# Mutating a minibinder against aspartate 1-decarboxylase

Target, aspartate 1-decarboxylase: MLRKLLKSKLHRATLTGAELHYEGSLGVDEDLLKAAGLQPNEAVHVWNVNNGSRLQTYVVPAPAGSGAVCLYGSVARKGQAGDVVIIAAFGWMDEEEARVHRPQVVLLGEGNQVKAVR

Starting binder: GAEEEHYARMRAIYRGLKENPEIQKELLELNELFFAEAVSDEEFQEKIQPILEKFKAKAPEVAALWPSYKEFKDGLFEMMFELELGVSYYFEDN

Predicted structure:
Amino acid sequence: MLRKLLKSKLHRATLTGAELHYEGSLGVDEDLLKAAGLQPNEAVHVWNVNNGSRLQTYVVPAPAGSGAVCLYGSVARKGQAGDVVIIAAFGWMDEEEARVHRPQVVLLGEGNQVKAVR
Amino acid sequence: GAEEEHYARMRAIYRGLKENPEIQKELLELNELFFAEAVSDEEFQEKIQPILEKFKAKAPEVAALWPSYKEFKDGLFEMMFELELGVSYYFEDN
């Protein structure tokens, strides 16, 4: 039996932009993707703390060290630069994998700097 | 720092919900509908508003910790997401 579990989370990322005229995705500083164990094109949920909206998309890398977290495409209507979001990825695991699984939680601070990894 | 103040405010929301289990239950039920996509974003906003007002009325000291009603509301939205993920701010860095 496969179970869907929280794989990783970027907690309190600050959106750095929202650009409407692209295919939907979330651009994320490559260093943040690595810290959260996220691969390019991996599906994520994004919940906007400031307006309570929700969206699902996939991540694409932005320049490492940039601090970029940018909404692209139609999902860009669900946020703006300065909004705080929670980015969560889920994975399907068998019962043995699920039993030992620990989600990778990255806490972000000012400038989208990594403050802690849990 | 600013992060520590934020988490202290979030812990206060968590405690306030624990002390008001009827409100916490309403919030969790709405949370299930939200993440199952069983309500539209508009329906969610309509359903969350009376819960926010009830919580502020029952725990005004919690709301008072936040610089504004908007930031308090944003904090409650954040708590909803954390409750869905099973991550609790109750485990503070003691």

The target site combined nonpolar side chains (L6, W47, V49, I86, F90), positive charges (K9, R12, R54) and a polar turn at N50 and N51. The 94-residue binder laid helix 5 across this surface, while helices 2 and 3 approached target R54. All structures and outcomes here came from computation, not from an assay.

Each variant was built on the running best, initially the starting binder, and compared with it. Mutations were carried forward only where stated.

## Variant 1: F81Y

Incorporating F81Y was predicted to leave affinity about the same. In helix 5, binder F81 had packed against target W47 and I86. Tyrosine kept the aromatic ring and added a hydroxyl, but the complex could not be modelled reliably, so contacts could not explain the tie.

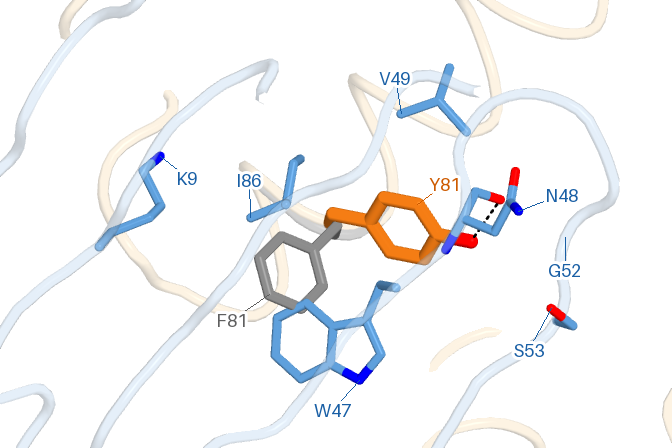
F81Y near target W47 and I86, with the old side chain gray, the new one orange and target residues blue. Each close-up shows one of several predicted models, with close polar atoms joined by dashes; only those that persist from model to model count as bonds in the text.

## Variant 2: V39D, S40Y and K70S

For V39D, S40Y and K70S, the computed binding verdict was unfavorable. Binder loop residue V39 had made a backbone hydrogen bond to target R54, which its neighbour S40 only grazed. Binder K70, in helix 5, had bonded to the backbone of target N50. The new pose was uncertain, and no single mutation could be blamed.

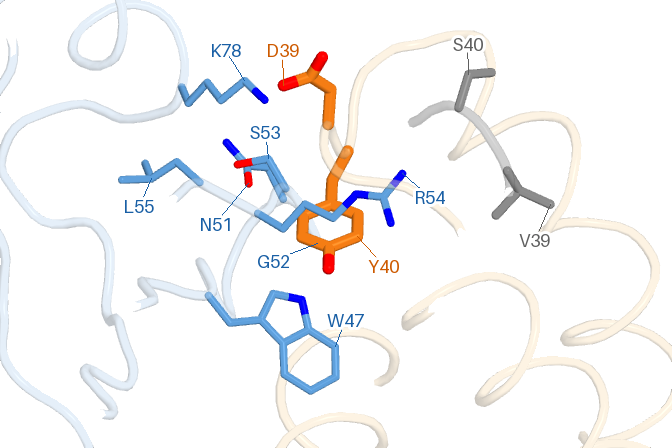
S40Y and V39D, laid onto the earlier design's pose, near target S53, R54 and K78.

## Variant 3: Y89P

Taken alone, Y89P was expected to make binding far tighter, and this variant became the running best. Binder loop residue Y89 had lacked a steady contact, whereas proline rested against target H11 and L107. Binder V87 gained a backbone hydrogen bond to target K9, although binder E78 and E82 lost their hydrogen bonds to target H11. Proline restricts the backbone and may have held the loop in a shape suited to the target's strands.

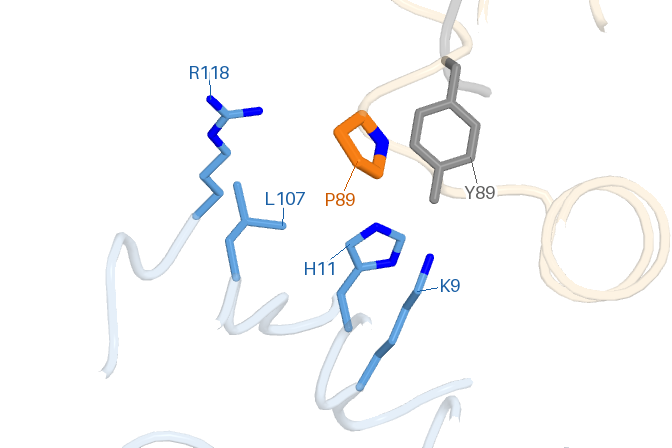
Y89P, with the old binder laid onto the new pose, near target K9, H11 and L107.

## Variant 4: D41L

Following D41L, the modelled complex showed impaired binding. In helix 3, binder D41 had formed salt bridges with target R54 and K78. Leucine lay against target G52 and S53 but could pair with neither charge, and binder V39 also lost its bond to target R54. In this setting, the packing apparently did not repay those polar losses.

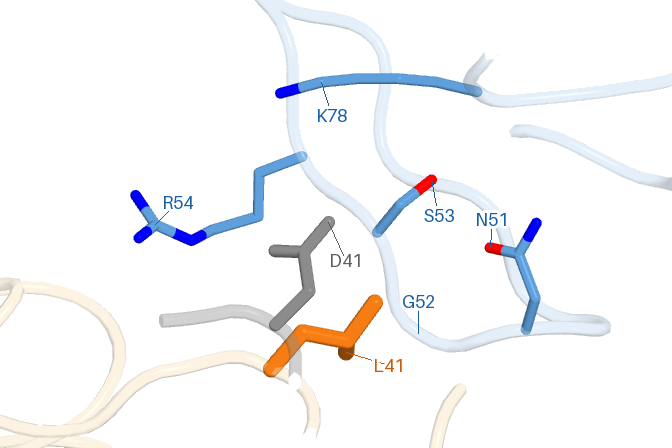
D41L near target G52, S53, R54 and K78.

## Variant 5: F35W, F77G and E92D

The variant with F35W, F77G and E92D was predicted to be a far worse binder than the running best. In helix 2, binder residue 35 shifted from target W47 to R54 and Q56. Glycine removed the helix 5 ring that had covered target N51 and G52, and the shorter loop residue D92 lost the salt bridge to target R118. Any of these could have mattered, as could glycine's tendency to loosen helices.

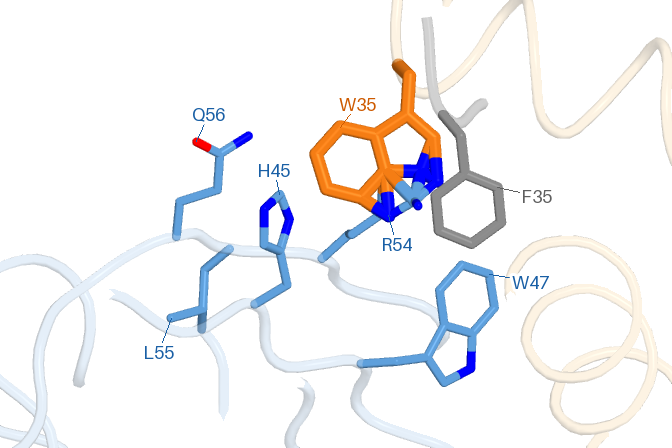
F35W near target W47, R54 and Q56.

## Variant 6: F35Y

F35Y in the binder weakened predicted binding. The ring left target W47 for H45 and R54. Around target R54, polar links from binder F34, V39 and D41 gave way to links from binder N31 and E84. The slightly larger, more polar ring may have fitted this arrangement poorly.

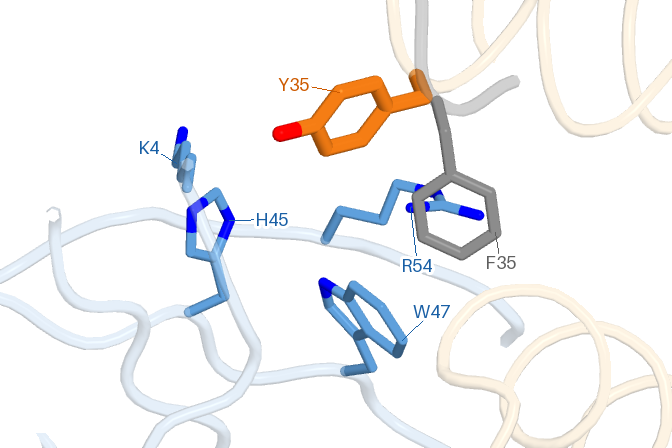
F35Y near target H45, W47 and R54.

## Variant 7: F35V

Incorporating F35V left computed affinity roughly unchanged. Valine leaned on target R54 instead of W47, and that arginine exchanged polar partners much as it had with tyrosine. The exchange alone therefore did not explain the outcomes; a smaller side chain perhaps accommodated it more easily.

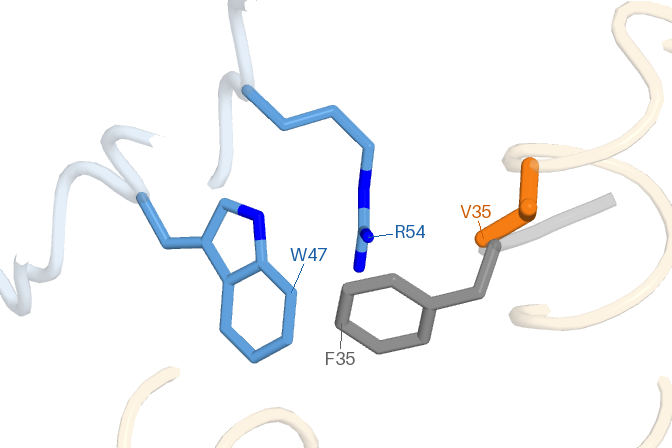
F35V near target W47 and R54.

## Variant 8: L85K

For L85K, the predicted binding verdict was strongly unfavorable. Binder L85, in helix 5, had nestled against target L6, K9 and W47. No dependable pose emerged with lysine, but placing a positive charge on a largely nonpolar patch, beside another lysine, was probably costly.

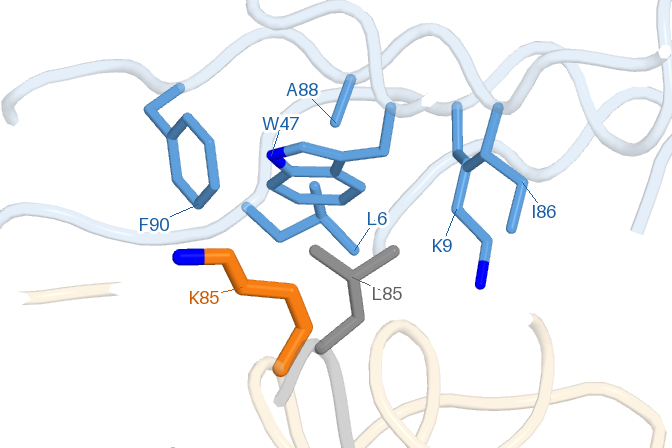
L85K near target L6, K9, W47 and F90.

## Variant 9: F34N and F35A

Taken together, F34N and F35A were expected to tighten binding, and both entered the running best. Binder F34 had packed against target R54 and made a backbone hydrogen bond to it; asparagine only brushed target G52 and R54. Binder A35 touched target R54 rather than W47. Binder N31 and E84 again replaced V39 and D41 as the arginine's polar partners, with E84 also meeting target W47. Removing two rings may have eased this arrangement, though neither mutation was tested alone.

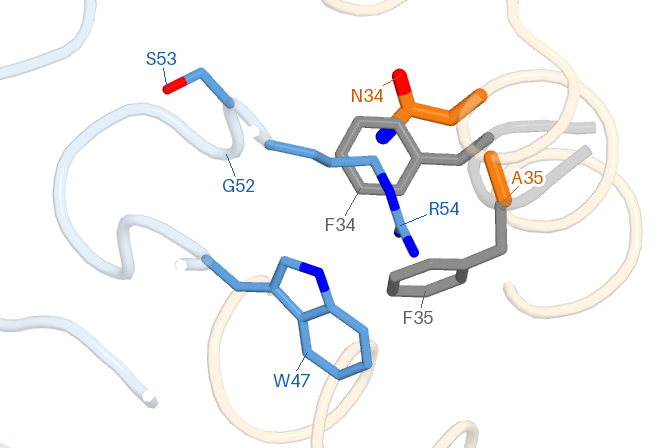
F34N and F35A near target W47, G52 and R54.

## Variant 10: E78D and E92D

Following E78D and E92D, the complex showed greatly impaired binding in the prediction. Both mutations kept the charge but shortened the side chain by one carbon. In helix 5, binder D78 retained the salt bridge to target R12 but stopped packing against it, while binder D92 lost the bridge to target R118. Reach seemed to matter at one or both positions.

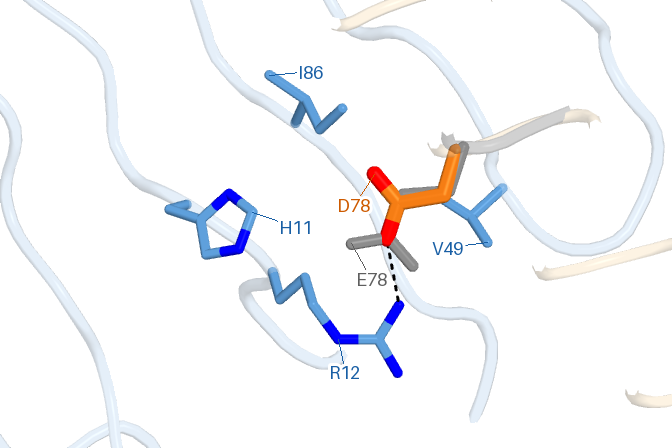
E78D near target H11, R12 and V49.

## Variant 11: D74T, E84R and P89T

The variant with D74T, E84R and P89T was computed to be a far worse binder. In helix 5, binder T74 traded a hydrogen bond to target N50 for contact with V49. Binder R84 lost target W47 and R54, plausibly through repulsion between the arginines. Binder T89 bonded to target K9 but left L107, and binder V87 lost its backbone bond to that lysine. The individual costs could not be separated.

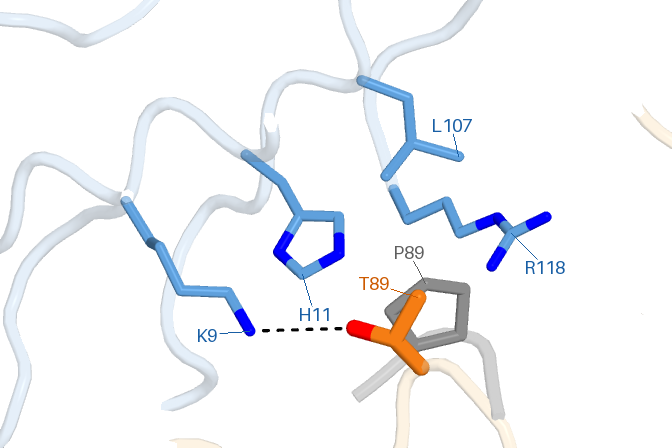
P89T near target K9, H11 and L107.

## Variant 12: D74S

D74S in the binder left predicted binding essentially as it was. Aspartate had hydrogen-bonded to target N50; serine bonded to that residue's backbone and touched target V49. A negative charge appeared unnecessary here.

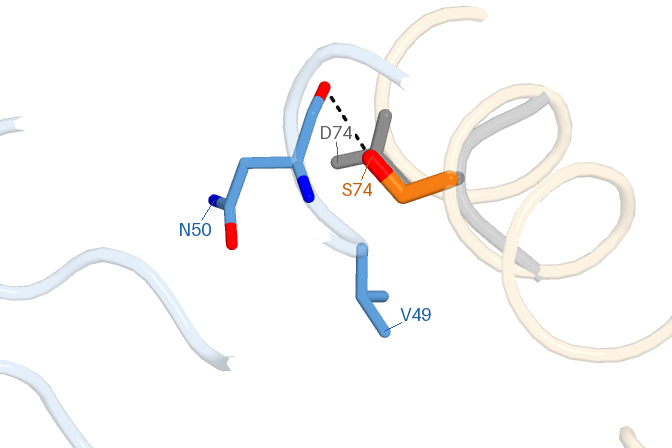
D74S near target V49 and N50.

## Variant 13: K70F, D74E and L85K

Incorporating K70F, D74E and L85K was predicted to reduce affinity sharply. Binder K70 and D74 had both hydrogen-bonded to target N50, and the variant could not be placed with confidence. L85K had been very damaging alone and might have sufficed, leaving the other two effects unknown.

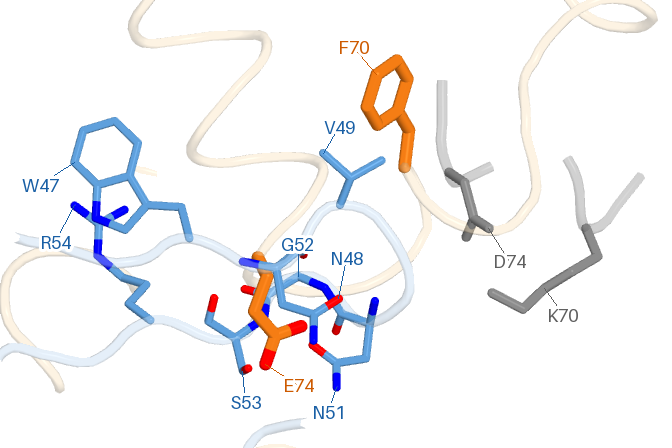
D74E and K70F, laid onto the earlier design's pose, near target V49, N51 and G52.

## Variant 14: E3L, E82F and E84D

For E3L, E82F and E84D, the modelled binding verdict was strongly unfavorable. Binder E3 in helix 1, and E82 and E84 in helix 5, had formed salt bridges with target K115, K9 and R54, respectively. Removing two charges and shortening the third side chain probably spoiled this pairing, but no trustworthy pose showed how.

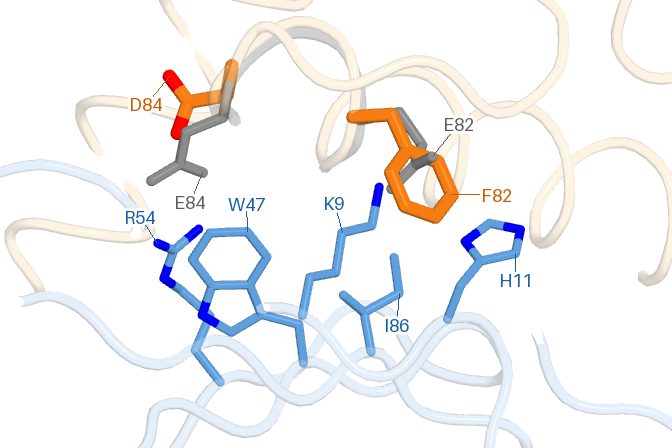
E82F and E84D, laid onto the earlier design's pose, near target K9, W47 and R54.

## Variant 15: D41L, D74S and F77I

Taken together, D41L, D74S and F77I were expected to give tighter binding, and all three joined the running best. Binder L41 exchanged a salt bridge to target K78 for packing against N51 and S53. Binder S74 kept a hydrogen bond to target N50. Binder I77 stayed against target V49 but gave up N51 and G52, while binder N34 settled against target R54.

D41L had hurt earlier, when the aspartate also paired with target R54. That bridge was already gone here, which may have made leucine less costly. D74S alone had been neutral, and the gain could not be assigned to one mutation.

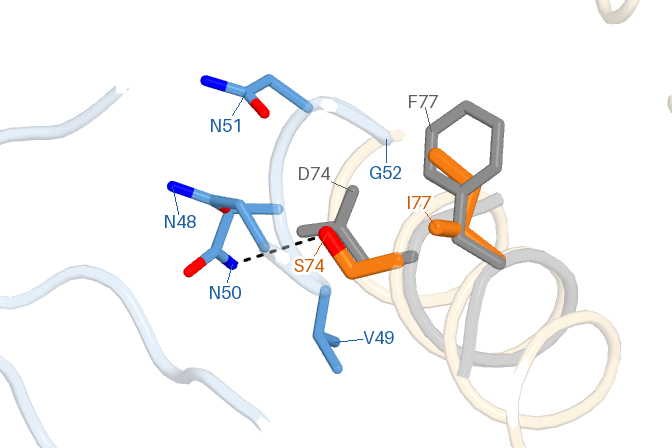
F77I and D74S near target V49, N50 and N51.

## Variant 16: H6R

Following H6R, the modelled complex showed nearly unchanged binding. In helix 1, binder H6 had packed against target R12 and hydrogen-bonded to it. Arginine kept the packing but brought like charges together. A new hydrogen bond from binder E78 to target H11 may have offset that.

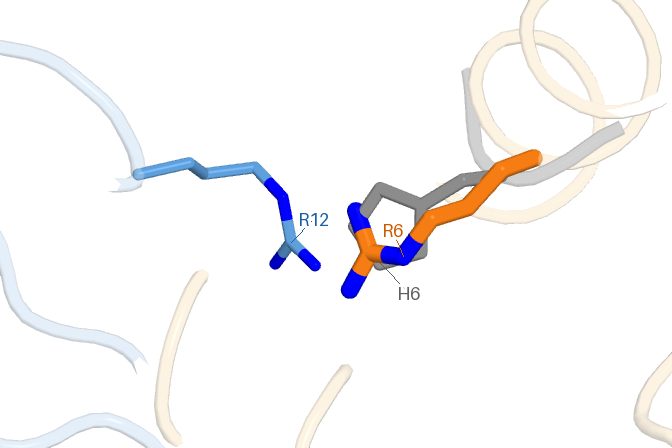
H6R near target R12.

## Variant 17: F81I, E84G and L85Y

The variant with F81I, E84G and L85Y was predicted to be a much poorer binder. Binder I81 kept target W47 but swapped G52 and R54 for V49 and I86. Glycine erased binder E84's contacts with target W47 and R54. Binder Y85 retained target F90 but lost L6, K9 and W47. The helix's hold around the tryptophan was likely weakened, though no mutation was isolated.

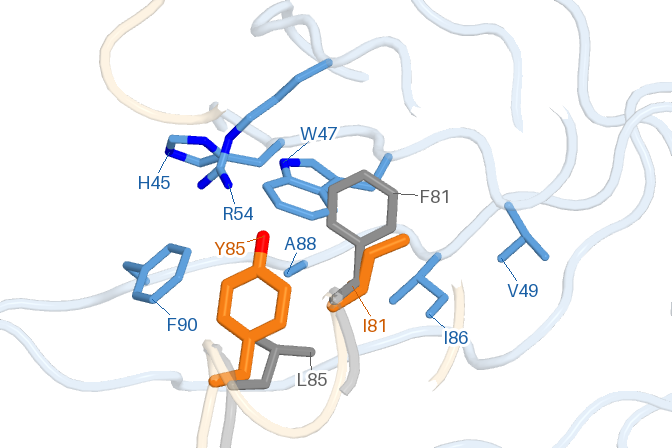
F81I and L85Y near target W47, R54, I86 and F90.

## Variant 18: F81L

F81L in the binder weakened computed binding. Leucine touched target W47 and V49 but lost the ring's contacts with G52 and R54, and binder N34 also stopped packing against that arginine. A flat aromatic ring probably spanned this surface better, consistent with the earlier tolerance of tyrosine.

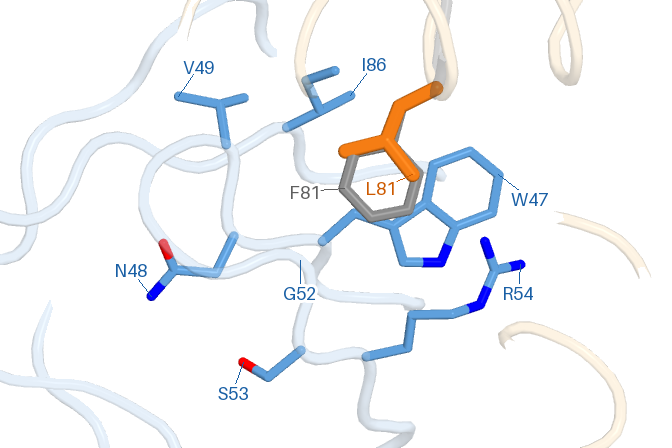
F81L near target W47, V49, G52 and R54.

## The final design and what the target favors

Variant 15 was the best overall, with far better predicted binding than the start. It carried F34N, F35A, D41L, D74S, F77I and Y89P.

Final binder: GAEEEHYARMRAIYRGLKENPEIQKELLELNELNAAEAVSLEEFQEKIQPILEKFKAKAPEVAALWPSYKEFKSGLIEMMFELELGVSPYFEDN

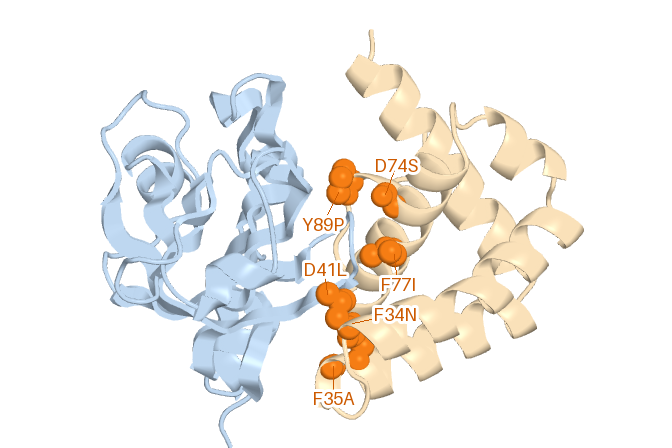
The whole final complex, with the target pale blue, the binder pale orange and side chains that differ from the start as orange spheres.

The predictions favored a nonpolar core on binder helix 5: an aromatic ring at 81 over target W47, G52 and R54, and leucine at 85 against target L6, K9, W47 and F90. In the following loop, they favored proline at 89 against target H11 and L107, the clearest gain from a single mutation.

Around this core, they favored keeping binder glutamates 78, 82, 84 and 92 opposite target R12, K9, R54 and R118, although these were changed only in combinations. Smaller residues at binder 34 and 35 worked as a pair, as did leucine 41, serine 74 and isoleucine 77 as a group.

The predictions argued against lysine at binder 85, leucine at 81, tyrosine at 35, and replacing aspartate 41 while it still paired with target R54. Less directly, they also argued against shortening, removing or reversing the acidic side chains that faced the target's positive charges.